Nanobody mutations at the interface with ribosome-binding factor A

The target was ribosome-binding factor A from Chloroflexota: MARTREISKQRIQEGLHQVLADLLRLELRDERLQFVTITSVALDAALATAEVWVCAPAGKPNLQSKILAALDENSPLLRRELAARVRLRRIPALRFRWDPAPDHAAHMEDLIASLPDAHA

The starting binder was a nanobody of 125 residues: QVQLVESGGGSVQAGGSLRLSCVASGDTFSIYAMGWFRQAPGKEREGVAALRVSKGTTYYADSVKGRFTVSLDNAKNTVYLQMNSLKPEDTALYYCAALVMERGSDNEDVPILYWGQGTQVTVSA

Predicted complex (target, then binder):
């Protein structure tokens, strides 16, 4: 039961990742999103929310803020296009997050080690 | 906000094994990475092992490679540290940590590190 649910969740995550990447590349007309890459998609246990991790090449000041705002503005369109392309009973809400490791795996240990010991 | 609770620490003889667990709760979907740090008396805290939550990619300090394994159970929001071939120099207080990307007022994500209370590992000769 738990393993079957996890396998299904992984397949859904991979499908969402592929469709969203295609939509960003081919269907959206928003110039702010031209060079955005989706690095991963994670679903919650209820399959109600998808956490979509993104990055982009370095650029002008406030690039992250502009990209995240553009993704939020386009979320209704992205959800409508997902509904047309994936066969899910309910399309998850999309939450966009900035991926802090644009070089992905190369420096993850260094990233964790370099952060301050700050806490809430 | 994220809360972390470690367990599994204890005393073992050199060559023994222990498995640490860390259960995450709260806004766990903002967690980018989870990992283990340790601090021995009179030393600075050092990173031991970490993983990228959604991808499962793992990272290890050179001193533990081949002996320690970090893994994640997504269904339980639990990260594990399997510690094999333990040595006296592994004696330390082990902390679970979570790297969370929090959205600031400028609509940018910033990395914040959350810490557990720590669990003691003692390895006798």
């Amino acid at each position: 039961m738990a393993r079957t649910r996890e396998i299904s969740k992984q397949r859904i995550q991979e499908g969402l990742h592929q469709v969203l990447a295609d939509l960003l590349r081919l269907e959206l007309r928003d110039e702010r999103l031209q060079f955005v890459t989706i690095t991963s998609v994670a679903l919650d246990a209820a399959l109600a929310t998808a956490e979509v991790w993104v990055c982009a090449p370095a650029g002008k000041p406030n690039l992250q803020s502009k990209i995240l705002a553009a993704l939020d503005e386009n979320s209704p369109l992205l959800r409508r296009e997902l509904a047309a392309r994936v066969r899910l009973r309910r399309i998850p809400a999309l939450r966009f997050r900035w991926d802090p490791a644009p070089d992905h795996a190369a420096h993850m240990e260094d990233l964790i080690a370099s952060l301050p010991d700050a806490h809430a | 906000q994220v809360q972390l609770v470690e367990s599994g620490g204890g005393s073992v003889q050199a060559g023994g094994s222990l498995r640490l667990s860390c259960v995450a709760s709260g806004d766990t979907f903002s967690i980018y990475a989870m990992g283990w740090f340790r601090q021995a008396p009179g030393k600075e805290r050092e990173g031991v092992a970490a993983l990228r939550v959604s991808k499962g990619t793992t990272y290890y300090a050179d001193s533990v490679k081949g002996r320690f394994t970090v893994s994640l159970d997504n269904a339980k929001n639990t990260v594990y540290l399997q510690m094999n071939s333990l040595k006296p120099e592994d004696t330390a207080l082990y902390y679970c940590a979570a790297l969370v990307m929090e959205r600031g007022s400028d609509n940018e994500d910033v990395p914040i590190l959350y810490w557990g209370q720590g669990t003691q590992v003692t390895v006798s000769a």

The site spanned the target's strands around Glu51, Trp53, Arg95 and Arg97, the loop holding Asp99 and Pro100, a helix bearing Gln64, Ser65 and Leu68, and a hydrophobic patch from Met108 to Leu115. All structures and outcomes here came from computational prediction and scoring of the interface, and none was measured. Each step mutated the best design so far, called the template. Numbering is sequential along each chain and follows no antibody scheme.

The first step, M101D, replaced a CDR3 methionine that lay against the target's Trp53 and Pro100. By the score, the variant was far inferior to the template. It could not be placed reliably on the target, probably because a short, charged side chain suited those nonpolar rings poorly.

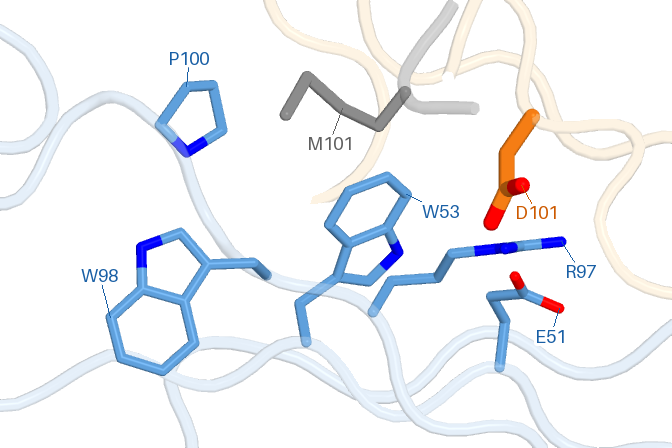
M101D, laid onto the earlier pose near target Trp53, Arg97 and Pro100, with the old side chain gray, the new one orange and target residues blue. Each close-up shows one of several predicted models, with close polar atoms joined by dashes; the text follows the consensus of the predictions, so the two can differ.

Next, P111S changed a CDR3 proline that touched the target's Leu115. The result was inferior, and its binding position was uncertain. Serine may have given up both a nonpolar contact and the backbone restraint of the proline ring.

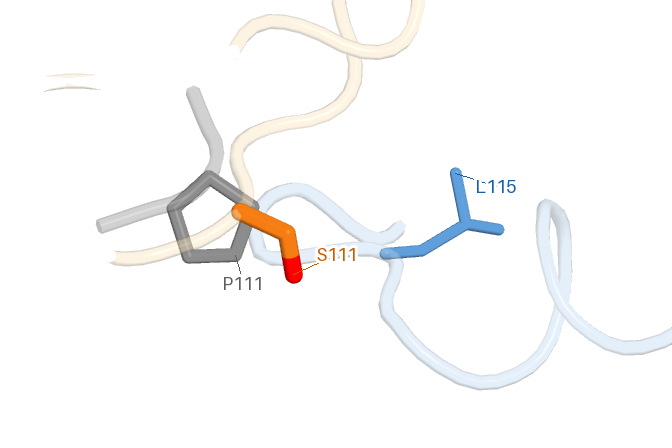
P111S beside target Leu115.

In CDR1, Y32R removed a tyrosine that contacted the target's Trp53, Asp99, Pro100 and Met108 and hydrogen-bonded to Asp99. This variant scored as inferior, with no dependable model of the complex. Arginine could in principle pair with the aspartate, but it probably lacked the fit of an aromatic ring.

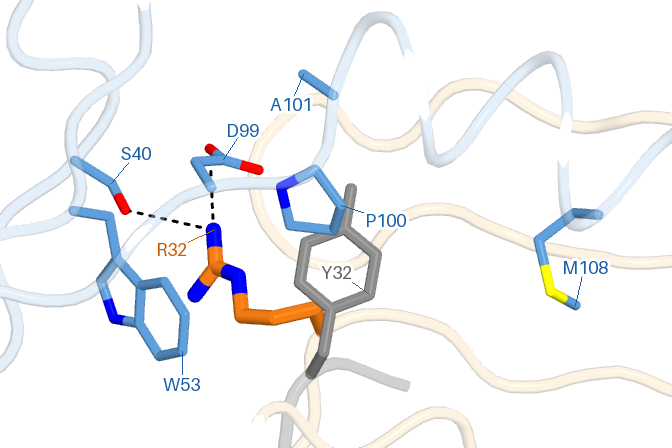
Y32R among target Trp53, Asp99, Pro100 and Met108.

R103K exchanged a CDR3 arginine that rested on the target's Leu68 and hydrogen-bonded to its Phe96 backbone, close to the like charge of its Arg97. Lysine proved inferior, and no trustworthy pose emerged. Since the charge was retained, the reach and hydrogen-bond geometry of arginine probably mattered.

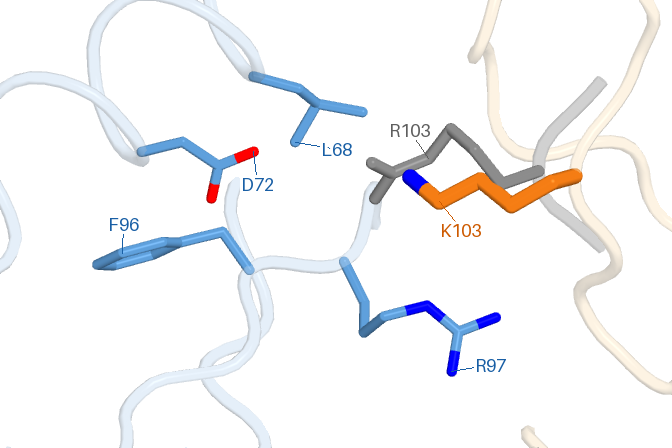
R103K near target Leu68, Asp72, Phe96 and Arg97.

Y32K put lysine in place of the tyrosine lying among the target's Trp53, Asp99, Pro100 and Met108. The score marked it as inferior, and its placement was unresolved. As with arginine, a flexible cation seemed a poor substitute for a ring that could both pack and donate a hydrogen bond.

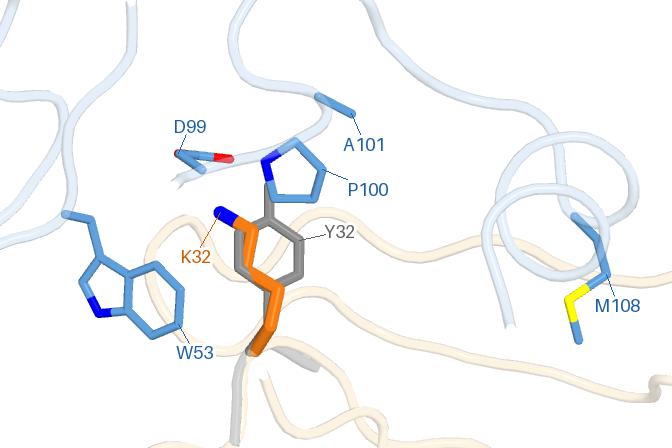
Y32K with target Trp53, Asp99, Pro100 and Met108.

I112V shortened a CDR3 isoleucine that had no consistent contact with the target. The variant was superior by the score and became the template. Valine made no steady contact either, but the binder's Phe37 and Leu113 now reached target Leu115, and its Ala50 met target Ile112, while its Phe29 left target Leu43. The benefit was presumably indirect, perhaps from a change in how the loop settled.

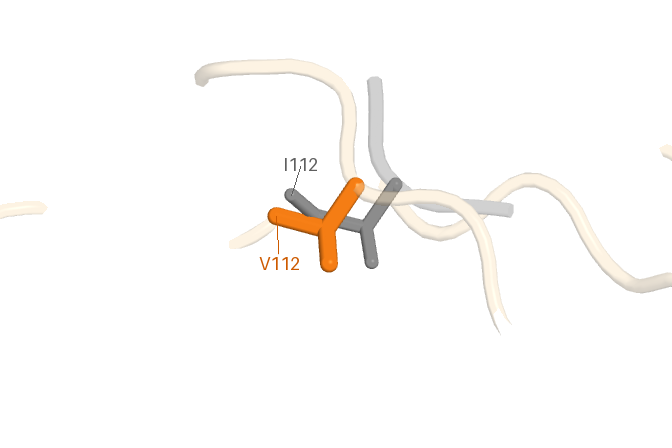
I112V, with no target residue close enough to be drawn.

E108L altered a CDR3 glutamate lying against the target's Gln64 and Ser65. It came out inferior to the new template. Leucine kept only the Gln64 contact and, amid other gains and losses, the recent contacts of binder Phe37 and Ala50 disappeared. This polar part of the helix may have offered little to a hydrophobic side chain.

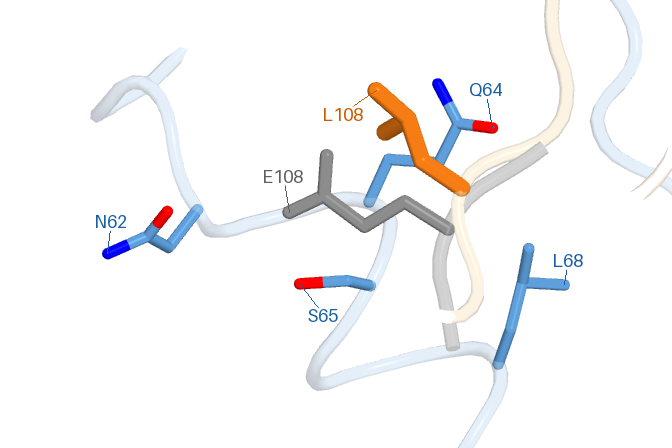
E108L beside target Gln64, Ser65 and Leu68.

The eighth step combined Y32L, S54A and R103Y. Binder Tyr32 had bridged target Trp53 and the Asp99 loop, Ser54 in CDR2 had hydrogen-bonded to target Ser40, and Arg103 had held target Leu68 and the Phe96 backbone. Together the mutations were far inferior, leaving no credible pose. Each removed a group that had made a hydrogen bond, although their separate costs could not be told apart.

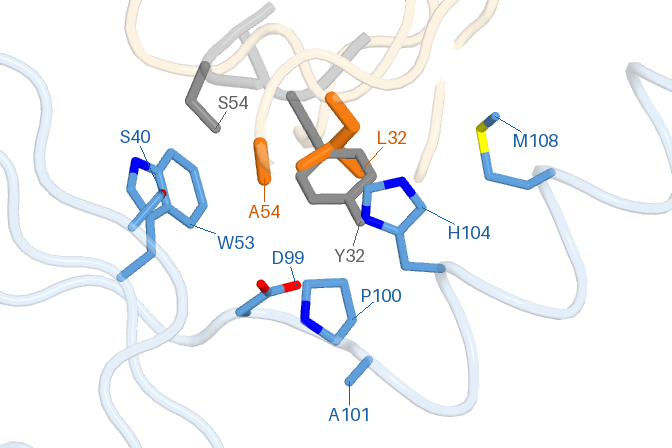
Y32L and S54A near target Ser40, Trp53, Asp99 and Pro100.

S54P and T57L in CDR2 then came with L99N in CDR3. The serine had bonded to target Ser40, the threonine had no regular partner, and the leucine had leaned on target Leu111. By the score this set was inferior. The binder shifted, its Pro54 and Asn99 only grazed the target, and its Leu57 stayed unengaged. Despite some new contacts, weaker packing at position 99 and loss of the bond from binder Tyr32 to target Asp99 may have contributed.

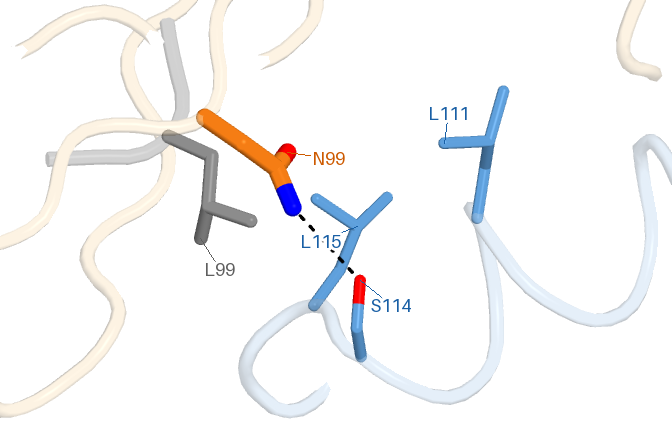
L99N near target Leu111, Ser114 and Leu115.

F29L replaced a CDR1 phenylalanine spread across the target's Asp44, Thr49, Ala50, Glu51 and Arg95. Leucine was far superior and was carried forward. It nestled against target Ala42, Asp44, Thr49 and Glu51, while target Arg97 gained a backbone hydrogen bond from binder Met101 and packing from binder Asp109. The smaller hydrophobe probably fitted the strand surface better and helped CDR3 seat itself, although CDR2 lost some packing.

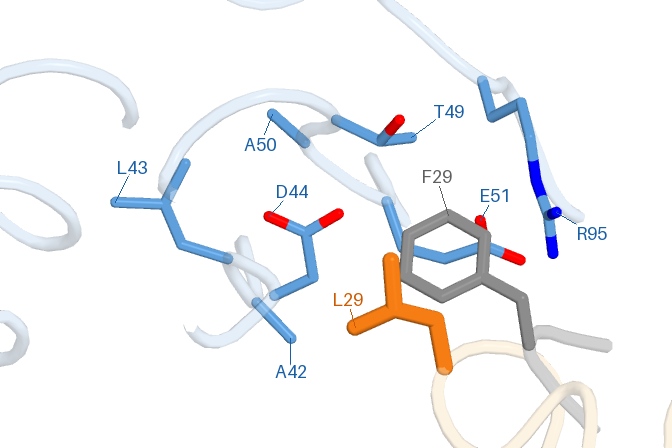
F29L against target Ala42, Asp44, Thr49, Glu51 and Arg95.

L29S then changed that leucine, which lay on the target's Ala42, Asp44, Thr49 and Glu51. Serine scored as inferior. It hydrogen-bonded to target Arg95, but the packing vanished, as did the salt bridges from binder Asp27 to target Arg95 and from binder Asp109 to target Arg97. The position apparently needed moderate nonpolar bulk, so shrinking it further did not help.

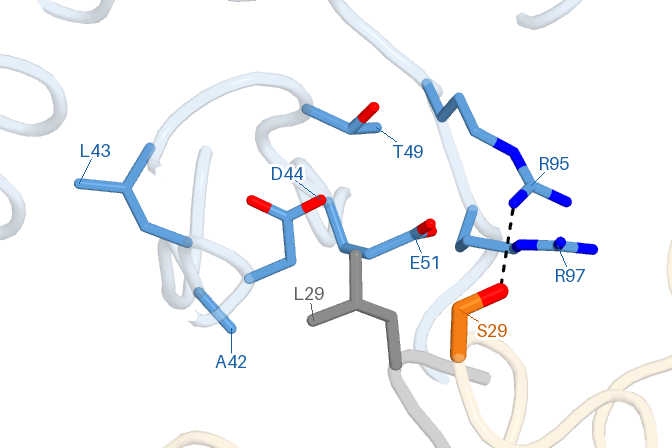
L29S near target Ala42, Thr49, Glu51 and Arg95.

The twelfth step joined D27E, Y59A and R103K. Asp27 in CDR1 had paired with target Arg95, and Tyr59 in CDR2 had covered target Met108 and Glu109. Binder Arg103 had by now added a salt bridge with target Asp72 to its earlier contacts. The combination was far inferior and could not be positioned with confidence. R103K had been unfavorable alone and probably contributed, but the other mutations were never isolated.

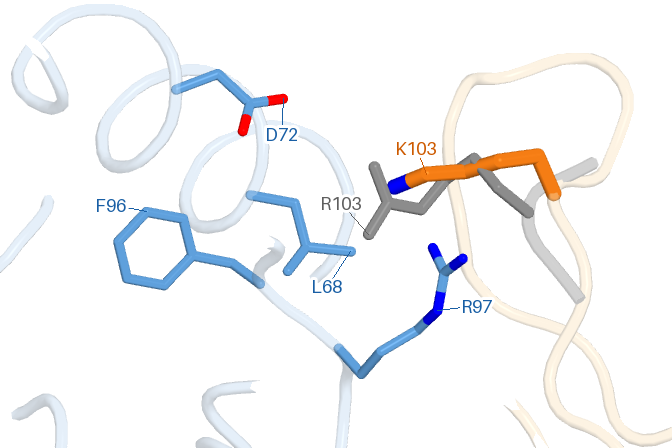
R103K with target Leu68, Asp72, Phe96 and Arg97.

S30H enlarged a CDR1 serine that only brushed the target's Glu51, Trp53, Arg95 and Arg97. The histidine variant was inferior by the score. It formed hydrogen bonds to target Glu51 and Arg97 and packed against the latter, yet binder Asp27 lost its salt bridge with target Arg95. That loss may have outweighed the added bonds.

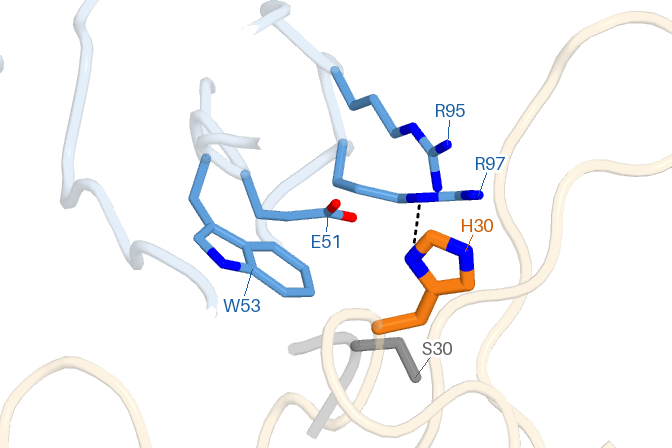
S30H among target Glu51, Trp53, Arg95 and Arg97.

D27Y, L29F and S30R changed three CDR1 residues at once: the aspartate paired with target Arg95, the leucine lying by target Ala42 and Thr49, and the lightly engaged serine. The outcome was far inferior, with no reliable arrangement of the complex. Plausible causes included removing the salt bridge, restoring the less favorable phenylalanine and bringing a positive charge near the target's Arg95 and Arg97.

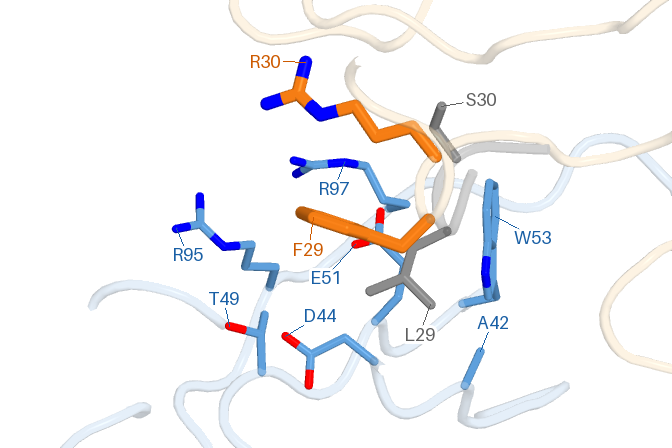
L29F and S30R near target Thr49, Glu51, Arg95 and Arg97.

A50D in CDR2 was tried with D106P and P111L in CDR3. The alanine had skimmed target Ile112, the aspartate had just reached target Ser65, and the proline had rested on target Leu115. This variant scored as superior, and all three mutations entered the template. Binder Asp50 packed against target Met108 and hydrogen-bonded to its backbone, Pro106 remained marginal, and the new leucine met target Pro100. Binder Ser30 gained hydrogen bonds to target Glu51, Arg95 and Arg97, although binder Arg52, Ser54 and Asn107 each lost a polar contact. The gain may have reflected this broad rearrangement, and no single mutation could be credited.

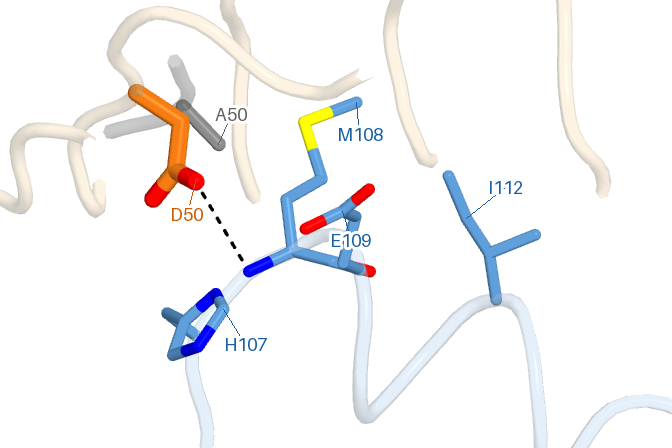
A50D beside target His107, Met108, Glu109 and Ile112.

T57Y, L99M and D109E followed. Binder Thr57 had hydrogen-bonded to target His104, and Leu99 had contacted target Met108, Leu111 and Ile112. Binder Asp109 had sat against target Leu68, Arg97 and Trp98, with hydrogen bonds to Gln64 and the Trp98 backbone. The set was far inferior by the score. Tyr57 kept the packing without the hydrogen bond, Met99 also reached target Leu115, and the new glutamate gained a salt bridge with target Arg97 but lost the Gln64 bond and Trp98 packing. The longer side chains may have disturbed a close fit, though these mixed changes did not explain so large a drop.

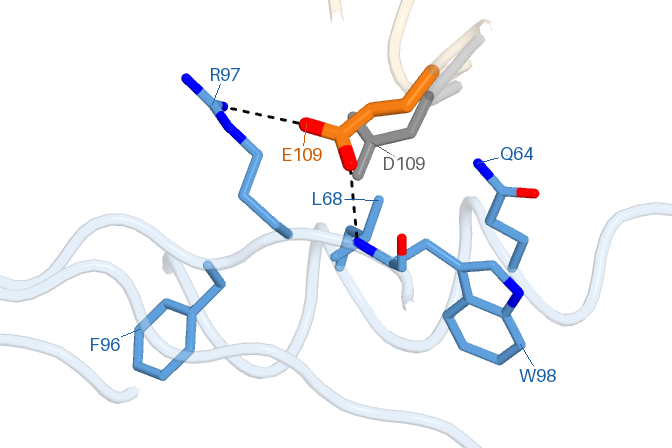
D109E near target Gln64, Leu68, Arg97 and Trp98.

The best design came from step fifteen and carried F29L, A50D, D106P, P111L and I112V. It was far superior to the start by the score, with a confidently predicted interface.

Its sequence was: QVQLVESGGGSVQAGGSLRLSCVASGDTLSIYAMGWFRQAPGKEREGVADLRVSKGTTYYADSVKGRFTVSLDNAKNTVYLQMNSLKPEDTALYYCAALVMERGSPNEDVLVLYWGQGTQVTVSA

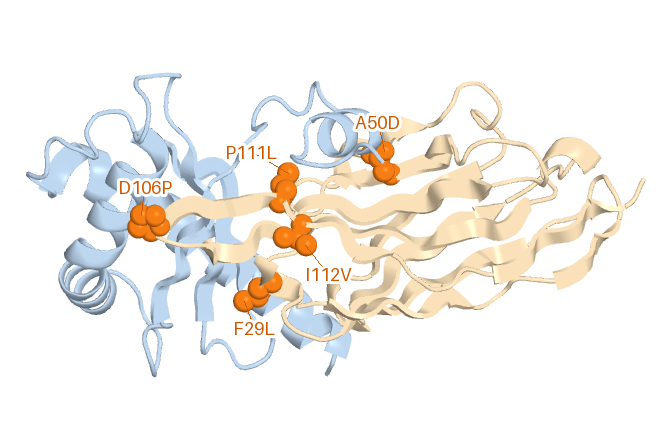
The whole final complex, with the target pale blue, the binder pale orange and the side chains that differ from the start as orange spheres.

Over the target's strands, the predictions favored a medium-sized hydrophobe at binder position 29, a small serine at 30, and an aspartate at 27 that stayed paired with target Arg95. Around target Trp53 and Pro100, they favored the ring and hydroxyl of binder Tyr32 and the nonpolar chain of Met101. Arginine at 103 was preferred to lysine beside target Asp72 and Phe96, and valine at 112 helped without steady contact of its own. Binder Phe37, Asp50 and Leu99 covered the target's Met108 helix, binder Leu111 met target Pro100, and binder Asp109 held target Trp98, though none of these choices was tested alone.

The predictions argued against charged residues at binder positions 32 and 101, serine at 29 or 111, histidine at 30 and leucine at 108. A new hydrogen bond or salt bridge was no guarantee of better predicted binding, especially when established contacts were lost along with it.